A tryptophan on a helix sits amid the site considered here, on a polymerase nucleotidyl transferase domain-containing protein from unclassified Anaerolineae. Around it lie largely hydrophobic strands and loops, with a charged patch to one side.

The target sequence is: MAQSVAQISRLHGLDKKARLSRAVRASLSNFQNRALAMYPDAISRIILYGSYARGDATPESDLDVMVVIRREKQPTKTYIGGPGDIRWKKLVNAAVDSMVDDGPFVSVMVVGEEMYQSELPVTEAARDEGMVLWTAQPT

A 69-residue minibinder meets this surface with three strands and its first helix, and starts as: MEELKKLFEKAKKEYGIDLEAIIESDKNYDIKIGKNIKEKNGKKIVTLSLKIIKGKKPKVFLTATIPLK

Predicted starting complex, target first:
């Protein structure tokens, strides 16, 4: 009984990765490369979340990607990743540019570290169900 | 406004979040909406970002990406 549950959990993880099509993997790679080229020092994490991370995506599902921005030394008046944060616009443009033919729309959410750690449904899902695509080294 | 409707539908379907109920429950929320439009392969792609904040405490954070004609 306990061994069967552990085996099911391991197979479920493999099923999630096996369900990522070549187009999805290409889009994620394209986005990661573009984002890190633009913001190699500002990004702390890039995370696949949502239905593709859960393994229950449909053809109509967005490919949901979260970019976590490390804490700023001198914070601005705007919320991190909000409309006044140029990094949001540039990362969203990079997400659109990362799409491939016959692939899903790439939807990017940009958050600061405090928001990423918050108890909201989306950020909890990213931490609990997400696949970490890239993590900066600790400083 | 059709892109906002899709954001509300995604919130409910993916996360069980009723954005209309949240907005109606407290008029003191700070609501920030970002919209970006970019062309790719002759198609216009809209990305929406929605943040709802009360004081310094975040309440909702969502995004959706939608084609336009």
């Amino acid at each position: 009984m306990a061994q069967s549950v552990a085996q099911i959990s391991r197979l479920h993880g493999l099923d999630k990765k096996a369900r990522l099509s070549r187009a999805v993997r290409a889009s994620l790679s394209n986005f990661q490369n573009r984002a890190l080229a633009m913001y190699p020092d500002a990004i702390s994490r890039i995370i696949l979340y949502g239905s593709y991370a859960r393994g229950d995506a449909t053809p109509e599902s967005d490919l949901d990607v979260m970019v976590v921005i490390r804490r700023e030394k001198q914070p601005t008046k705007t919320y991190i990743g909000g409309p006044g944060d140029i990094r949001w616009k540039k990362l969203v443009n990079a997400a659109v540019d990362s799409m491939v033919d016959d692939g899903p729309f790439v939807s990017v959410m940009v958050v600061g570290e405090e928001m990423y750690q918050s108890e909201l449904p989306v950020t909890e899902a990213a931490r609990d169900e997400g696949m970490v695509l890239w993590t900066a080294q600790p400083t | 406004m059709e892109e906002l409707k899709k954001l509300f539908e995604k919130a409910k379907k993916e996360y069980g979040i009723d954005l209309e109920a949240i907005i109606e429950s407290d008029k003191n929320y700070d609501i920030k909406i970002g919209k970006n439009i970019k062309e790719k392969n002759g198609k216009k792609i809209v990305t929406l970002s929605l943040k709802i904040i009360k004081g310094k405490k975040p309440k909702v954070f969502l995004t959706a990406t939608i084609p336009l004609k």

All the structures and outcomes described here are predictions, and none is a laboratory measurement. Each variant carries one binder mutation, made on the best design so far, the incumbent, and is compared with it.

The first mutation is E14Q, in the binder's first helix, where the glutamate forms a salt bridge with target R54. It is expected to hurt. Glutamine finds no lasting partner, and binder T65 loses its hydrogen bonds to target D62, V106 and S107. Since the side chain's size hardly changes, the missing charge is the likely cause.

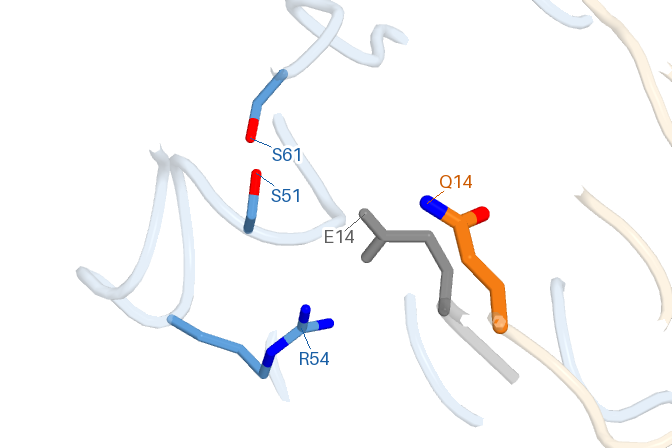
E14Q near target S51, R54 and S61, with the old side chain in gray, the new one in orange and target residues in blue. Each close-up shows one of several predicted models, with close polar atoms joined by dashes; some don't hold up in repeat predictions, and the text doesn't count them.

K51L replaces a lysine on the second strand that only grazes the target loop from Y79 to G82. This is expected to help greatly, and the variant becomes the incumbent. Leucine settles against target Y79 and P83, while binder K32, T47 and P58 gain contact with target P83, W88 and Y79, respectively. A compact hydrocarbon probably suits these rings better than a charge that is costly to bury.

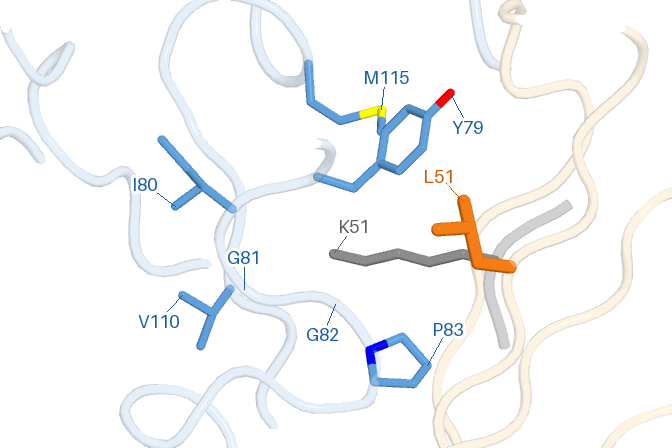
K51L beside the target's Y79 to P83 loop, V110 and M115.

On the same strand, I45Y changes an isoleucine resting on target V96, M99 and F105. The tyrosine is expected to hurt. It reaches the same residues, but binder K40 leaves target M99 and binder T65 loses a hydrogen bond to target S107. The extra bulk seems to disturb the fit without adding a partner.

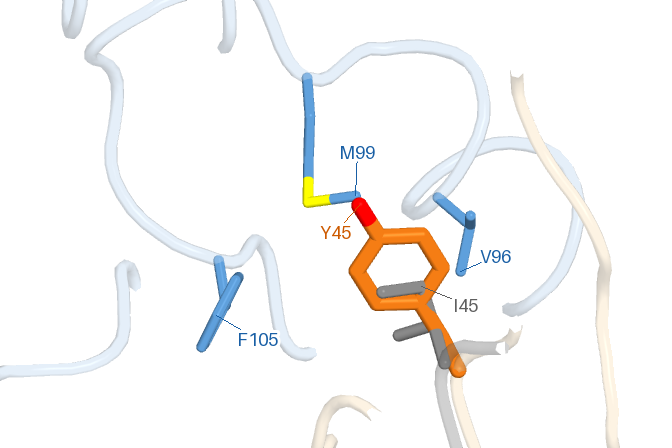
I45Y with target V96, M99 and F105.

Binder P67, on the third strand, lies against target F105. The mutation P67E is expected to help, and it is carried forward. Glutamate keeps that contact, and binder K6 gains a salt bridge to target D62, although binder I17 and I45 slip off target P121 and M99, respectively. Removing proline may let the strand relax, but the local contacts do not explain the gain.

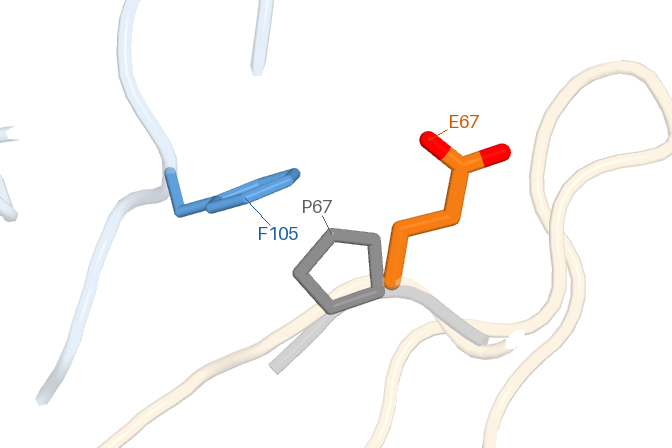
P67E next to target F105.

S49R puts arginine on the second strand, where serine sits against the target's helical tryptophan, W88. It is expected to hurt badly. The variant cannot be placed on the target with confidence, so its contacts are unknown. Plausibly there is no room here for a long, charged side chain.

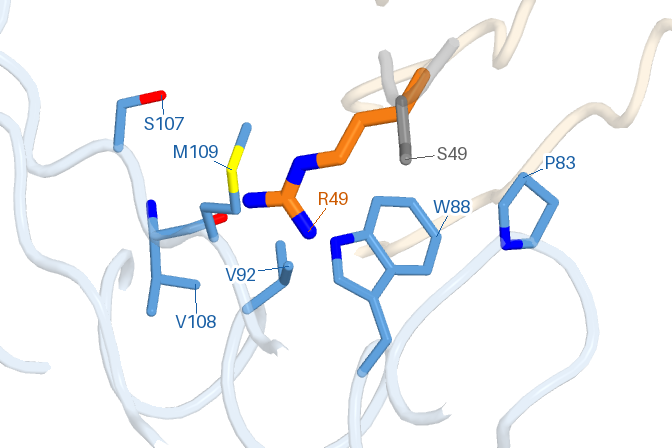
S49R laid onto the earlier design's pose, with target P83, W88, V92 and S107 to M109.

F61Y adds a hydroxyl to a third-strand ring that contacts target G82, M109, V111 and M115. The addition is expected to help, making this the new incumbent. Tyrosine retains those partners, reaches target P83 and hydrogen-bonds to the backbone of target V110. Elsewhere, binder T65 gains a backbone hydrogen bond to target S107, binder I45 recovers target M99, and binder K32 leaves P83. The benefit may lie in how the sheet seats overall, rather than in any single bond.

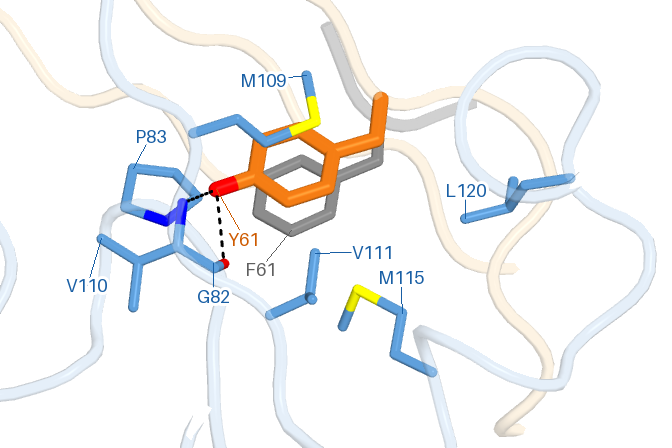
F61Y among target G82, P83, M109, V110, V111 and M115.

Y61I then removes that ring, with its broad packing and its bond to target V110. The expected effect is about neutral, and tyrosine stays. Isoleucine touches only target M109 and M115, and some neighbouring packing is lost, but binder K56 gains a backbone hydrogen bond to target Y79. Such adjustments may compensate; the bond to V110 appears dispensable.

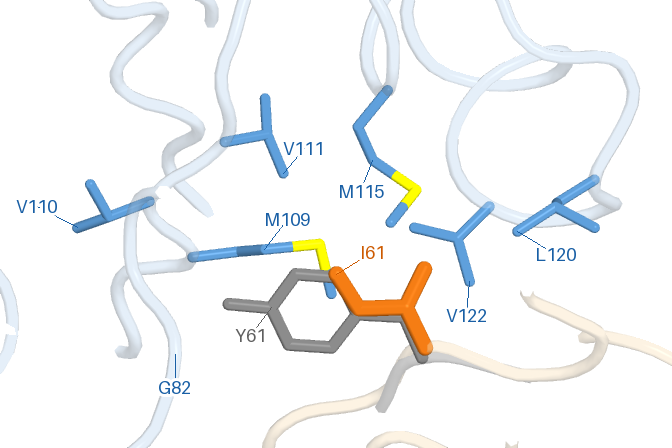
Y61I with target G82, M109, V110, V111 and M115.

Back on the first helix, Y15I alters a tyrosine lying across target P121 and V122. This mutation is expected to hurt severely. Isoleucine holds no stable contact, and the salt bridges from binder K6 and K10 disappear. Binder N41, L51 and P58 newly meet target D101, M115 and S118, respectively, which suggests that the binder shifts once the ring no longer supports the helix.

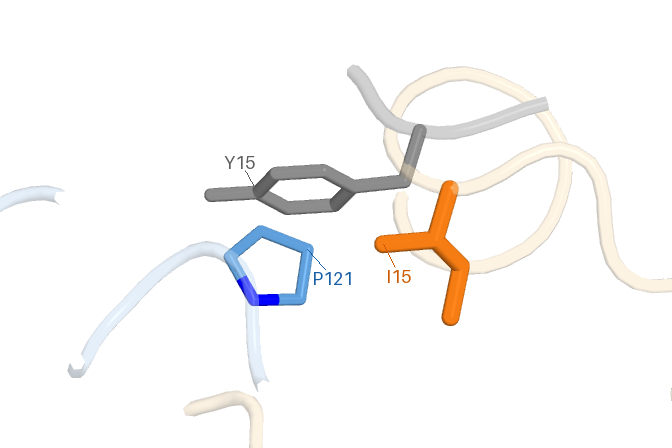
Y15I near target P121, with the old binder laid onto the new pose.

T65I changes a third-strand threonine that touches target F105, hydrogen-bonds to target S107, and makes backbone bonds to target D62 and S107. The swap is expected to hurt. Isoleucine leans on F105 and S107 without those bonds, and binder K6 and K10 lose their salt bridges. The small polar side chain probably helps keep the strand aligned.

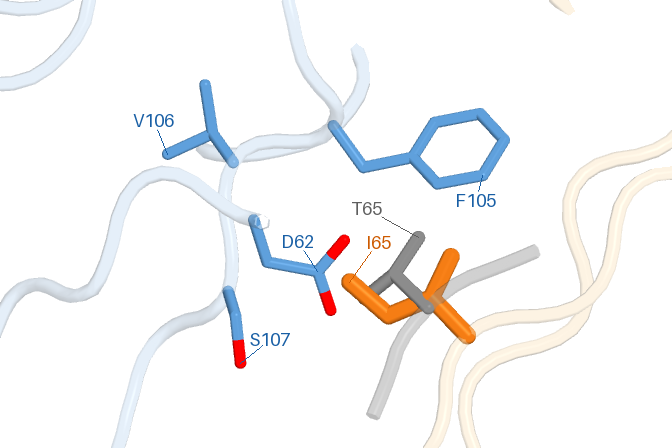
T65I with target D62, F105, V106 and S107.

Next door, binder I66 only brushes target F105. Mutating it, as I66Y, is expected to hurt. Tyrosine engages F105 no more closely, and the binder-to-target salt bridges K6–D62, K10–D64 and E14–R54 are lost. The effect looks indirect, perhaps through the placement of the binder's helix.

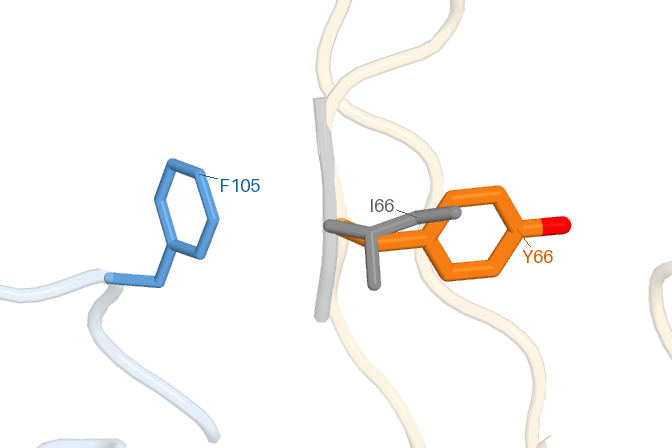
I66Y beside target F105.

K10H replaces the first-helix lysine that pairs with target D62 and D64. Histidine is expected to hurt a great deal. It makes no persistent contact, binder K6 and E14 lose their salt bridges, and binder Y15 leaves target V122. Being shorter and mostly neutral, histidine presumably cannot hold the helix against these aspartates.

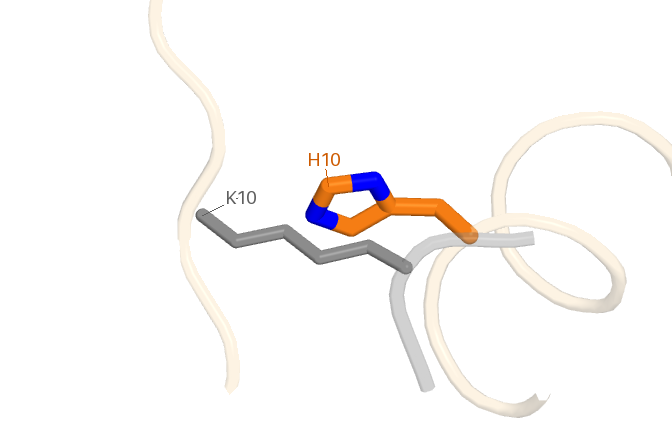
K10H, with the old binder laid onto the new pose and no target residue close enough to draw.

E14Y returns to the glutamate paired with target R54. The aromatic replacement is expected to hurt. Tyrosine merely skims target P121, while binder K10 and Y15 lose target D64 and V122, respectively. As with glutamine, the likely problem is that nothing replaces the negative charge.

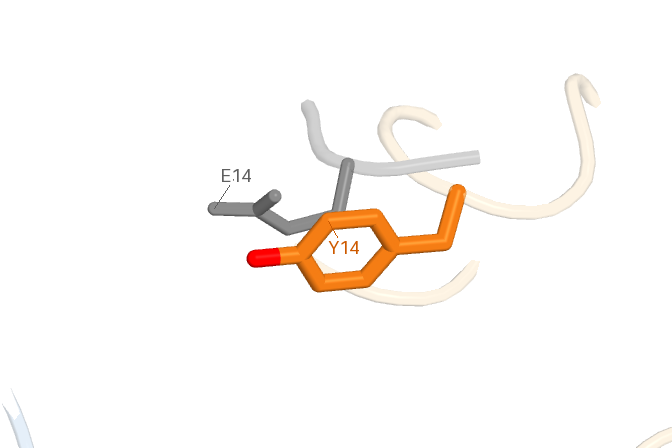
E14Y, with the old binder laid onto the new pose and no target residue within drawing range.

On the first strand, N36T changes an asparagine that rests on target W88 and V92 and hydrogen-bonds to target K89 and N93. It is expected to hurt. Threonine contacts W88, K89 and V92 without those bonds. Binder S49 gains a hydrogen bond to W88, and binder T65 loses its backbone bond to target S107. Threonine may offer too little in return for the amide.

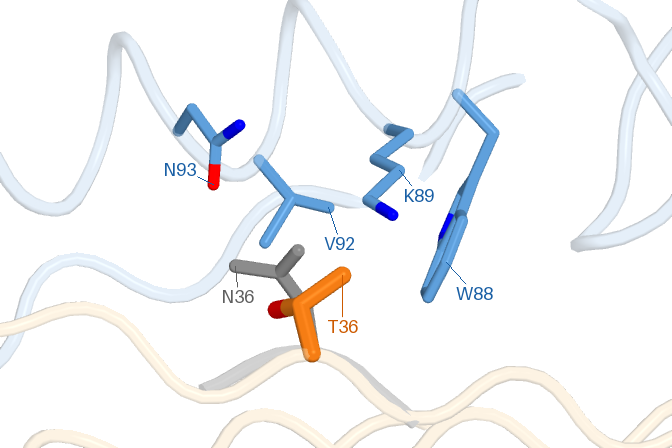
N36T against target W88, K89, V92 and N93.

Y61W enlarges the ring that sits among target G82, P83, M109, V111 and M115 and bonds to V110. It is expected neither to help nor to hurt appreciably, so the incumbent stands. Tryptophan gives up P83 and the hydrogen bond but reaches target Y79, G81 and L120, apparently an even trade.

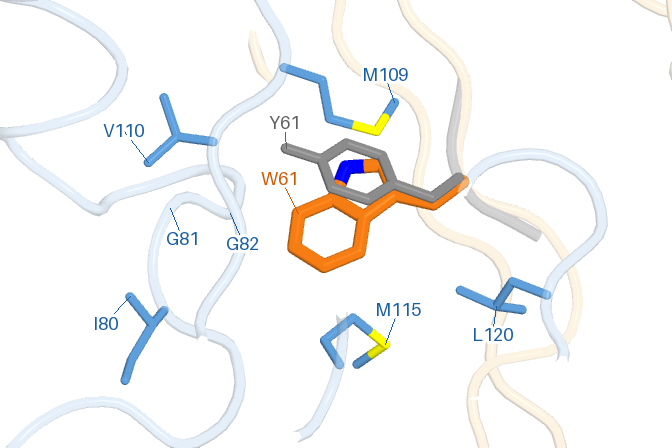
Y61W with target I80, G81, G82, M109, M115 and L120.

T65F places a ring where threonine touches target F105 and bonds to target D62 and S107. This one is expected to hurt sharply. Phenylalanine presses on the same residues, but the hydrogen bonds vanish, along with the salt bridges of binder K6 and K10. The pattern echoes isoleucine, with greater bulk probably adding to the cost.

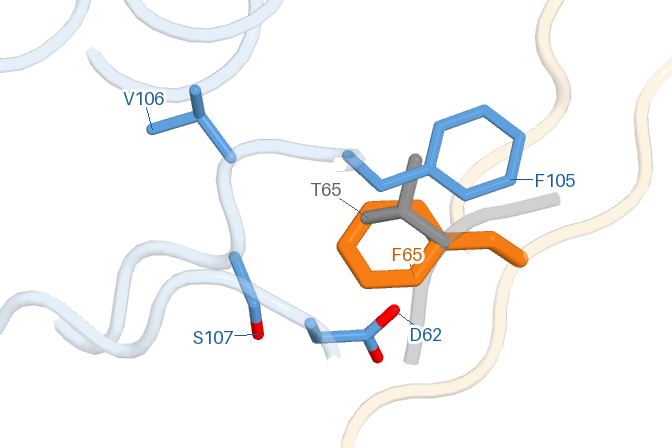
T65F among target D62, F105, V106 and S107.

N36I revisits the asparagine on target W88 and V92, bonded to target K89 and N93. Little change is expected, and asparagine is retained. Isoleucine meets the same residues as threonine did, while binder K40 and Y61 gain hydrogen bonds to the target backbone at V96 and G82, respectively. Its larger hydrophobic surface may repay the lost polar contacts where threonine's does not.

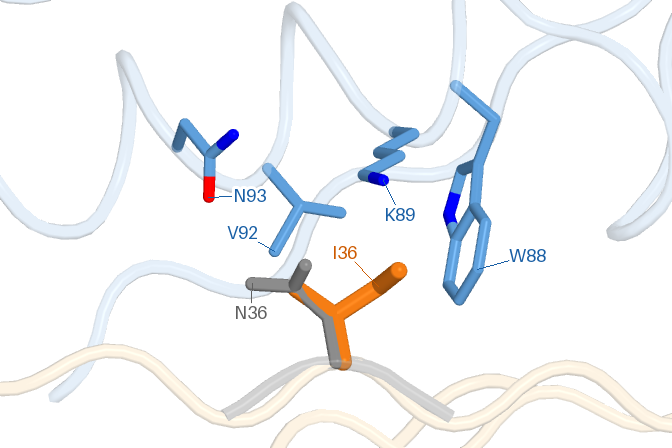
N36I against target W88, K89, V92 and N93.

The best design overall carries K51L, P67E and F61Y. It is predicted to be far better than the start, with a confidently modelled interface.

Its sequence is: MEELKKLFEKAKKEYGIDLEAIIESDKNYDIKIGKNIKEKNGKKIVTLSLLIIKGKKPKVYLTATIELK

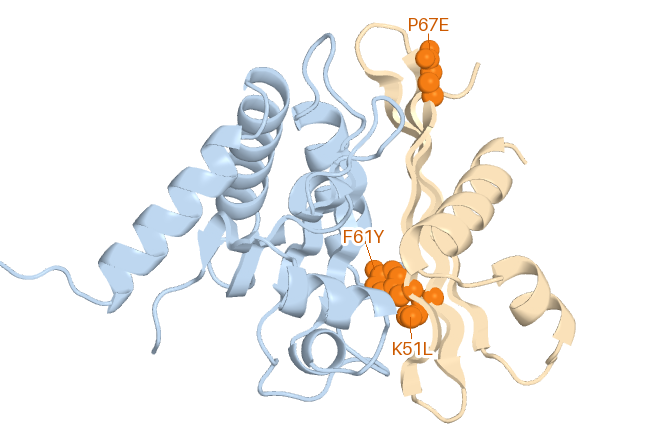
The final complex, with the target in pale blue, the binder in pale orange and the side chains from K51L, F61Y and P67E as orange spheres.

The predictions favor a binder that combines hydrophobic packing from its sheet with matched charges on its helix. On the sheet, they prefer leucine to lysine at 51, against target Y79 and P83. Binder position 61, facing target M109 and M115, is permissive: tyrosine improves on phenylalanine, and isoleucine and tryptophan do about as well as tyrosine. Binder position 36 accepts asparagine or isoleucine more readily than threonine, and glutamate is preferred to proline at 67, for unclear reasons.

On the helix, they favor lysine at 10 for target D62 and D64, glutamate at 14 for target R54, and tyrosine at 15 over target P121 and V122, supported by a hydrogen-bonding threonine at binder position 65. The changes predicted to weaken binding are neutralizing those charges, trimming the ring at 15 to isoleucine, making 65 hydrophobic, and introducing bulky side chains at binder positions 45, 66 and especially 49, opposite the target's W88.